Engineer: The target is an archaeal phosphoserine phosphatase, with this sequence: MKIPKFVTISFDVDKTLFRQPALTQAARGLGIGKKWDAIDQMYHRKRITLRQALLQQFQLLVGMKLLDILAEVSRVPMMRNIREAVDKLLGLGLSVILCTDNPDFLCQYLVEQFGFRGFVSSKVAVKNGLIIDDIEPLPDKRLGIRKYCAWMSIPLSKTVHVGDGLNDVPVFRVVGYSIALNASLEKARRAASHQMETDDLLDVYRHIQSEMSSASASFSP

The starting design is a 65-residue minibinder: MSELDREVRERVAELRRLAREAGLDPQDVIQPILRRYGFMNDDENARLFLAVLNEAIARLRRRAR

The predicted pose of the binder on its target:
Amino acid sequence: MKIPKFVTISFDVDKTLFRQPALTQAARGLGIGKKWDAIDQMYHRKRITLRQALLQQFQLLVGMKLLDILAEVSRVPMMRNIREAVDKLLGLGLSVILCTDNPDFLCQYLVEQFGFRGFVSSKVAVKNGLIIDDIEPLPDKRLGIRKYCAWMSIPLSKTVHVGDGLNDVPVFRVVGYSIALNASLEKARRAASHQMETDDLLDVYRHIQSEMSSASASFSP
Amino acid sequence: MSELDREVRERVAELRRLAREAGLDPQDVIQPILRRYGFMNDDENARLFLAVLNEAIARLRRRAR
Repeated sequence: MKIPKFVTISFDVDKTLFRQPALTQAARGLGIGKKWDAIDQMYHRKRITLRQALLQQFQLLVGMKLLDILAEVSRVPMMRNIREAVDKLLGLGLSVILCTDNPDFLCQYLVEQFGFRGFVSSKVAVKNGLIIDDIEPLPDKRLGIRKYCAWMSIPLSKTVHVGDGLNDVPVFRVVGYSIALNASLEKARRAASHQMETDDLLDVYRHIQSEMSSASASFSP
Repeated sequence: MSELDREVRERVAELRRLAREAGLDPQDVIQPILRRYGFMNDDENARLFLAVLNEAIARLRRRAR
């Protein structure tokens, strides 16, 4: 009998499952891209906090039909083989979740499309198919994953996080193992346990399978 | 860990235990609640989640009779 090395794997969404930031691309297709991008620029120039940027961007969606937003999301390029990778990770006995500052409605879409089993996200409420002004951003994914794990009785030491950006670095530092996936910034790459460049999410599965086998390799009596 | 977080953890554990006793996969019982009330760092949402967990627990207990 073996104690599993990992019990949970957590994925960022933007540039980890989607090849580009999903709602940024959707905003352009919805005709609000200039306003959306201006808020991004204010954040990158440090004129507003991440929480303020998320709130202002999500407020641009208020009154829109969820189905119109998801139609644009469905056009955003994604990593290959997400559904198969999720199924195989579940087959290893892992809980497979999302950890993102994107809205819960995007996570619900990904759950339905690919079989993820839970998520940590911002709140952007939907009522009667419309986005409503009931918004609570999650600007700190580290606090989110800590609270999720506490609620679900999951040790962070047995949690894997996969992400690409500076906002993943705090998560990398509190989980037991991490993968910087397609990360362009050296700080993100150096903060992770492993670095990977791929367009195929099955490569993440193969790496995790190998890590679960090799680190706990036992010499059978 | 806050008092509210402890209460949520206890209700999740109880719901899982009752699901297993009923022959159900605990993930199949928990996932629909998480899909609707997904985790946010918000005490109001945590209290709503507790109320939904308590209702799910009560429902499983009634079905076991």

Where does it sit?

Analyst: It lies against a target helix bearing Lys147, Tyr148, Trp151 and Met152, and the neighboring loop from Phe116 to Lys123. All structures and binding effects here are computed predictions, not measurements. Each variant is compared with its parent, the best design so far.

Engineer: In binder helix 3, Phe49 rests on the target's Trp151. What does Phe49Ile do?

Analyst: It scores level with the parent and is not kept. Isoleucine still reaches Trp151, suggesting that this contact needs no aromatic ring. Elsewhere, binder Arg9 gains the target's Ala150, while binder Val12 loses Met152.

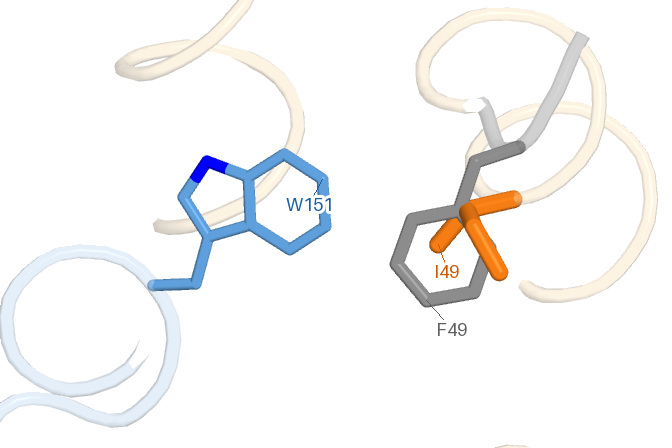
Phe49Ile beside target Trp151, with the old side chain gray, the new one orange and target residues blue. Dashes in these pictures mark polar contacts in a single prediction; only those that persist from model to model count as bonds in the text.

Engineer: Val8, in binder helix 1, also touches Trp151. What about Val8Ile?

Analyst: The modelled interface improves, and this becomes the parent. Ile8 has the same partner, so its extra carbon may simply cover the broad indole ring more fully.

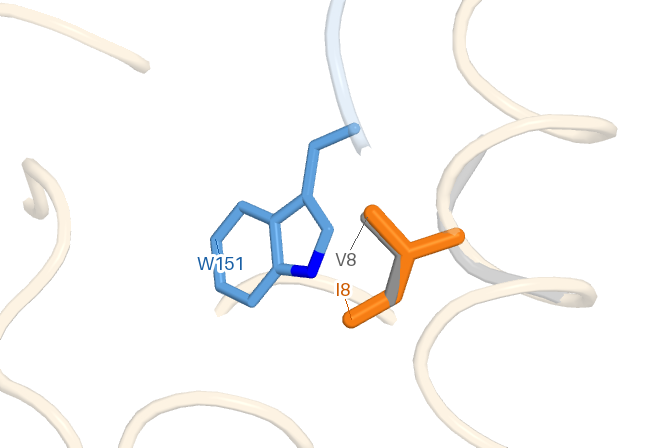
Val8Ile beside target Trp151.

Engineer: The binder's loop residue Phe39 lies against target Val120, Gly144, Lys147 and Trp151. How does Phe39Ile fare?

Analyst: It scores far above the parent and is carried forward. Ile39 nestles against Lys147, Tyr148 and Trp151, while its backbone hydrogen-bonds to the target backbone at Phe119 and Ser121. The smaller, branched side chain probably lets the main chains pair while still filling the hydrophobic space beside them.

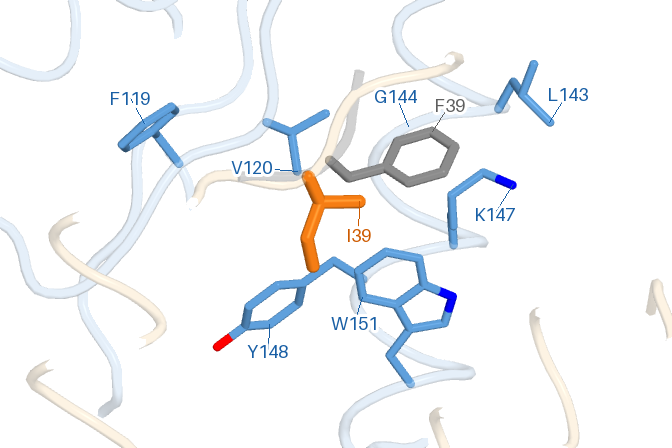
Phe39Ile among target Phe119, Val120, Lys147, Tyr148 and Trp151.

Engineer: Binder Arg9 touches target Ala150 and hydrogen-bonds to Ser153, and Asn41 in the binder loop touches target Leu143. What if Arg9Lys and Asn41Tyr come together?

Analyst: The pair is predicted to weaken binding greatly and is dropped. The binder shifts, with Lys9 on Ala150 and Trp151, and Tyr41 against target Val120, Lys147, Tyr148 and Trp151. Tyrosine may compete for the patch Ile39 uses, but the mutations' effects cannot be separated here.

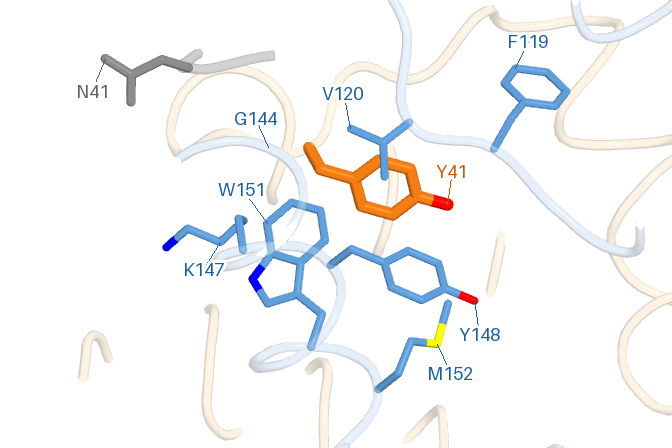
Asn41Tyr near target Val120, Lys147, Tyr148 and Trp151, with the old binder laid onto the new pose.

Engineer: Leu34, in binder helix 2, contacts the target's Met152. And Leu34Asn?

Analyst: The calculation is about neutral, so leucine stays. Asn34 touches Met152 and Gly118 and hydrogen-bonds to the target's Phe119 backbone. New polar contacts may offset the loss of hydrophobic surface.

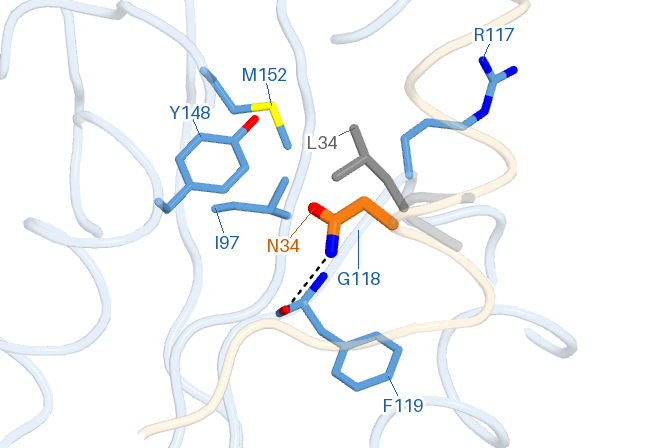
Leu34Asn near target Gly118, Phe119 and Met152.

Engineer: Gly38 in the binder loop only grazes target Phe119. What happens with Gly38Tyr?

Analyst: The modelled interface deteriorates sharply, and glycine is retained. Tyr38 meets the target's Glu136 and hydrogen-bonds to its Pro137 backbone, but the binder is displaced. The loop may need glycine's small size or unusual backbone angles to seat Ile39.

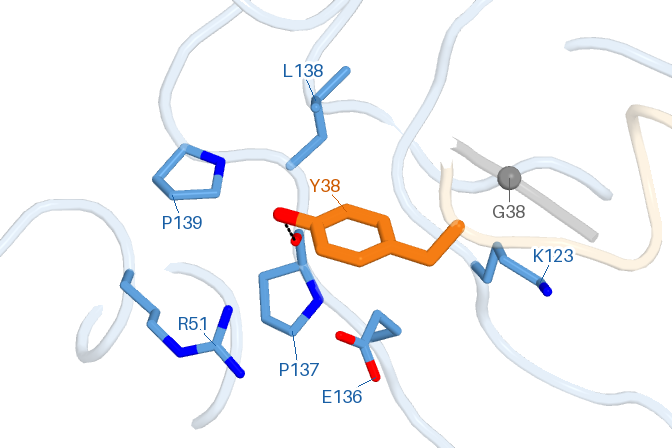
Gly38Tyr near target Glu136 and Pro137, with the old binder laid onto the new pose.

Engineer: Binder Ile39 bridges the target's loop and helix, whereas Asn45 in helix 3 has no lasting contact. How about Ile39Thr with Asn45Arg?

Analyst: That variant scores far below the parent and is set aside. In an altered pose, Arg45 forms a salt bridge with target Glu136, but Thr39 loses the backbone pairing and merely brushes Lys123 and Trp151. Threonine may be too small and polar, although the arginine could also be responsible.

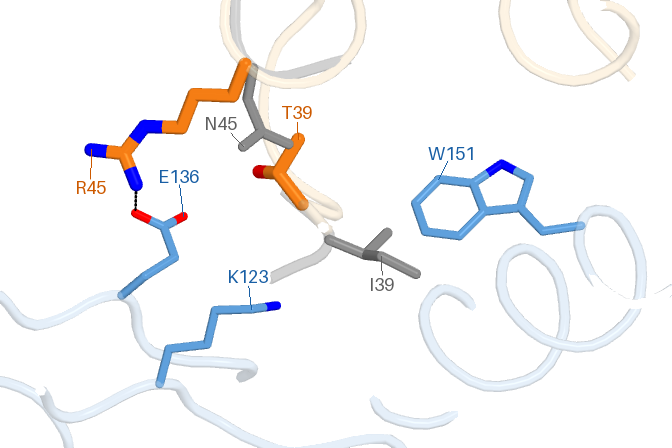
Ile39Thr and Asn45Arg near target Lys123, Glu136 and Trp151, with the old binder laid onto the new pose.

Engineer: Asp5, in binder helix 1, makes a salt bridge with target Lys147 and both touches and hydrogen-bonds to Trp151. What of Asp5Arg, with Ile39Phe in the loop?

Analyst: The calculation strongly disfavors the pair, and neither is kept. No reliable placement emerges, so there are no contacts to interpret. Phenylalanine already scores below isoleucine at 39, and arginine might add repulsion from Lys147.

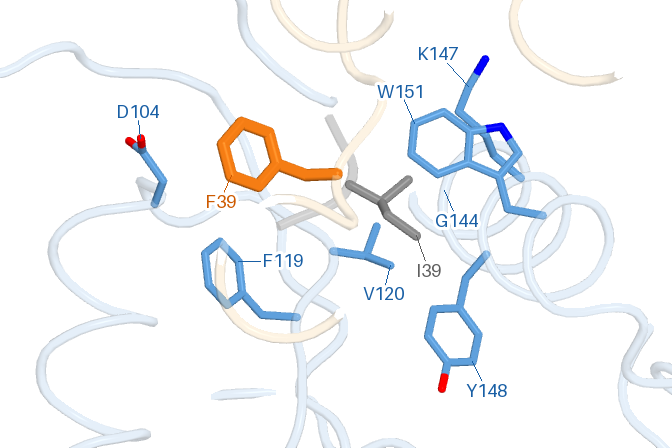
Ile39Phe near target Phe119, Lys147, Tyr148 and Trp151, with the variant laid onto the parent's pose.

Engineer: In the current parent, Phe49 touches target Trp151 and Met152. Does Phe49Tyr change anything?

Analyst: It scores about the same, and phenylalanine remains. Tyr49 keeps Trp151 but not Met152. As with isoleucine, covering the tryptophan seems to be enough.

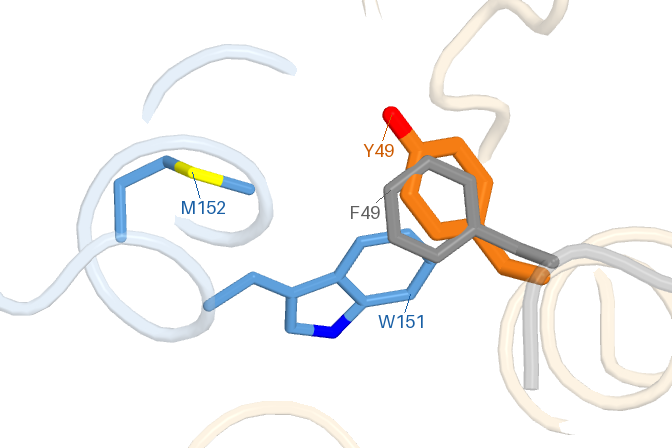
Phe49Tyr beside target Trp151 and Met152.

Engineer: Gln31 in binder helix 2 leans on target Arg117, and Val52 in helix 3 has no consistent target partner. What do Gln31Ser and Val52Gly do together?

Analyst: They are expected to help, and both enter the parent. Ser31 still touches Arg117 and now hydrogen-bonds to its backbone, while Gly52 stays out of contact. Binder Asp28 gains a salt bridge to Arg117, though Asp5 loses its bridge to Lys147. The shorter serine may let helix 2 settle against the target loop, but neither mutation is seen alone.

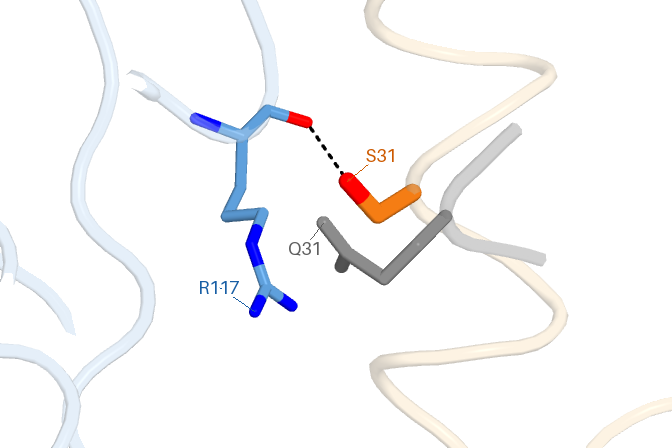
Gln31Ser beside target Arg117.

Engineer: Glu44, in binder helix 3, pairs with the target's Lys123 but sits near its negatively charged Asp134. How does Glu44Tyr compare?

Analyst: Predicted binding is essentially unchanged, so the parent stands. Tyr44 makes no stable contact. Losing an attraction and a repulsion together may cancel out.

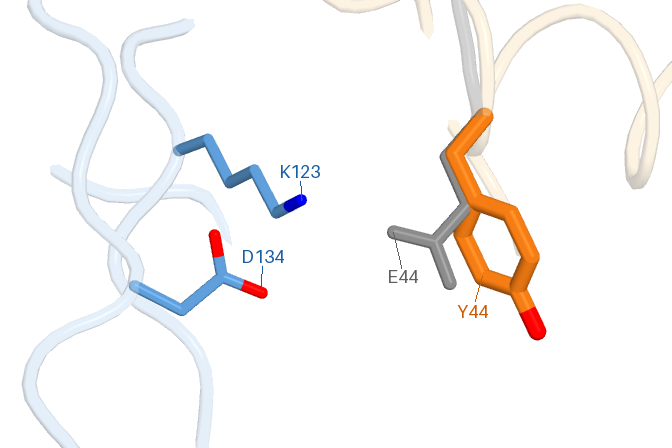
Glu44Tyr near target Lys123 and Asp134.

Engineer: Arg35, in binder helix 2, lies against target Val111 and the similarly charged Arg117, while binder Asn41 now skims Glu136 and Lys147. What about Arg35Asn with Asn41Tyr?

Analyst: The variant roughly ties with the parent and is not adopted. Asn35 hydrogen-bonds to the target backbone at Phe116 and Gly118. Tyr41 lies along target Leu138, Pro139, Leu143 and Lys147, away from Trp151. So tyrosine at 41 can be tolerated in this setting, though the contacts don't explain why the additions bring no gain.

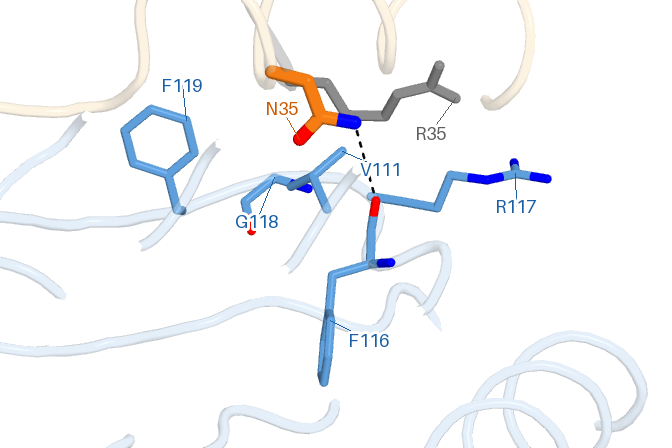
Arg35Asn among target Val111, Phe116, Arg117 and Gly118.

Engineer: Back at binder Glu44, beside target Lys123 and Asp134, what does Glu44Val do?

Analyst: The calculation shows no real preference, and glutamate stays. Valine, like tyrosine, finds no steady partner, suggesting that this position contributes little overall.

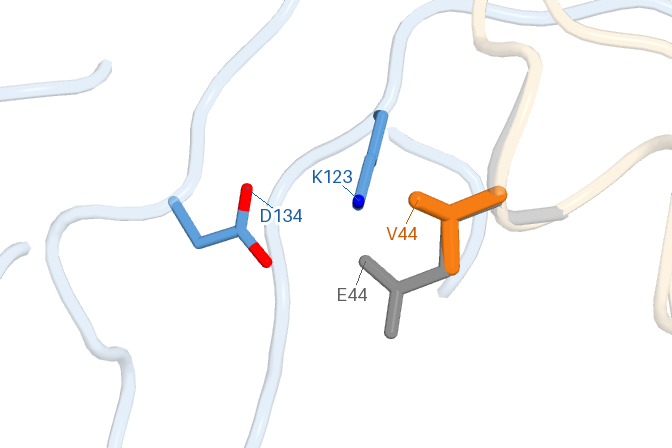
Glu44Val near target Lys123 and Asp134.

Engineer: Arg16, in binder helix 1, hydrogen-bonds to the backbone of target Met152. And Arg16Lys?

Analyst: The modelled interface holds steady, leaving the parent in place. Lysine makes the same bond, so either long, positive donor appears to suit the end of this target helix.

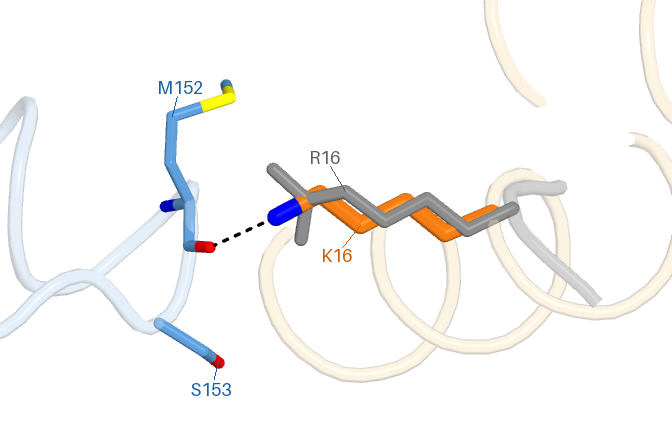
Arg16Lys beside target Met152 and Ser153.

Engineer: Arg36, in binder helix 2, bonds through its backbone to target Gln108, and Ile39 still pairs with Phe119 and Ser121 beside Trp151. How do Arg36Gln and Ile39Tyr fare?

Analyst: Together they are expected to hurt, and they are not carried forward. Those backbone bonds survive, and Tyr39 adds target Val120 and Gly144 to isoleucine's partners, so the contacts offer no clear cause. The ring may crowd the site, as phenylalanine's may, but losing Arg36's charge could also matter.

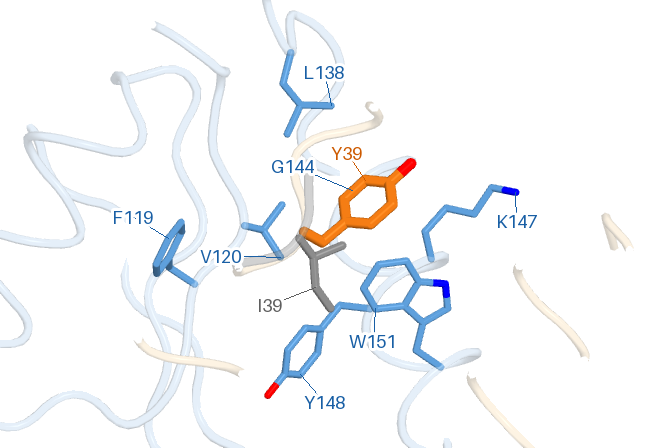
Ile39Tyr among target Phe119, Val120, Gly144, Lys147, Tyr148 and Trp151.

Engineer: Binder Arg9 now hydrogen-bonds to the target's Ser153 and Ala150 backbone. What happens with Arg9Gln?

Analyst: It scores on a par with the parent, which is retained. Glutamine makes the same bonds, suggesting that hydrogen bonding matters more here than charge.

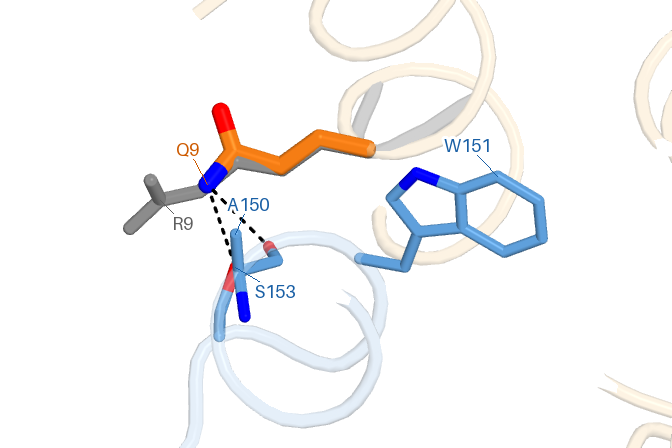
Arg9Gln near target Ala150, Trp151 and Ser153.

Engineer: Which design comes out best overall?

Analyst: The one carrying Val8Ile, Gln31Ser, Phe39Ile and Val52Gly. It scores far above the start, with a confidently predicted interface. Its sequence is: MSELDREIRERVAELRRLAREAGLDPQDVISPILRRYGIMNDDENARLFLAGLNEAIARLRRRAR

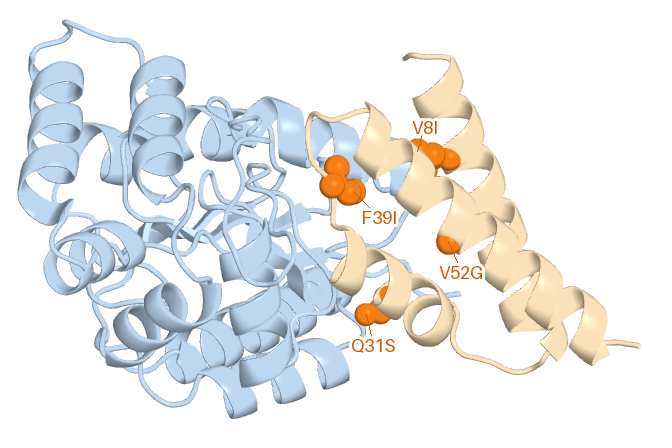
The final complex, with the target pale blue, the binder pale orange and side chains that differ from the start as orange spheres.

Engineer: So what does this target want from a binder?

Analyst: The predictions favor hydrophobic cover for the target's Trp151 and Met152, supplied by binder Ile8, Val12, Leu34, Ile39, Ala46 and Phe49. The clearest preference is at 39, for a compact, branched hydrophobic residue whose backbone pairs with target Phe119 and Ser121. Isoleucine also scores above valine at 8.

Around that core, the favored design places hydrogen-bond donors at binder positions 9 and 16, and Ser31 and Asp28 against target Arg117, although serine's benefit is seen only alongside Gly52. Positions 34, 44 and 49 tolerate the substitutions tried.

The calculations argue against phenylalanine at 39 and tyrosine in place of Gly38. Threonine or tyrosine at 39, and arginine at 5, are also suspect, though they appear only in paired mutations. Every variant that shifts the binder's pose scores far lower despite new contacts, so the predictions favor refining the fit while keeping the binder loop seated.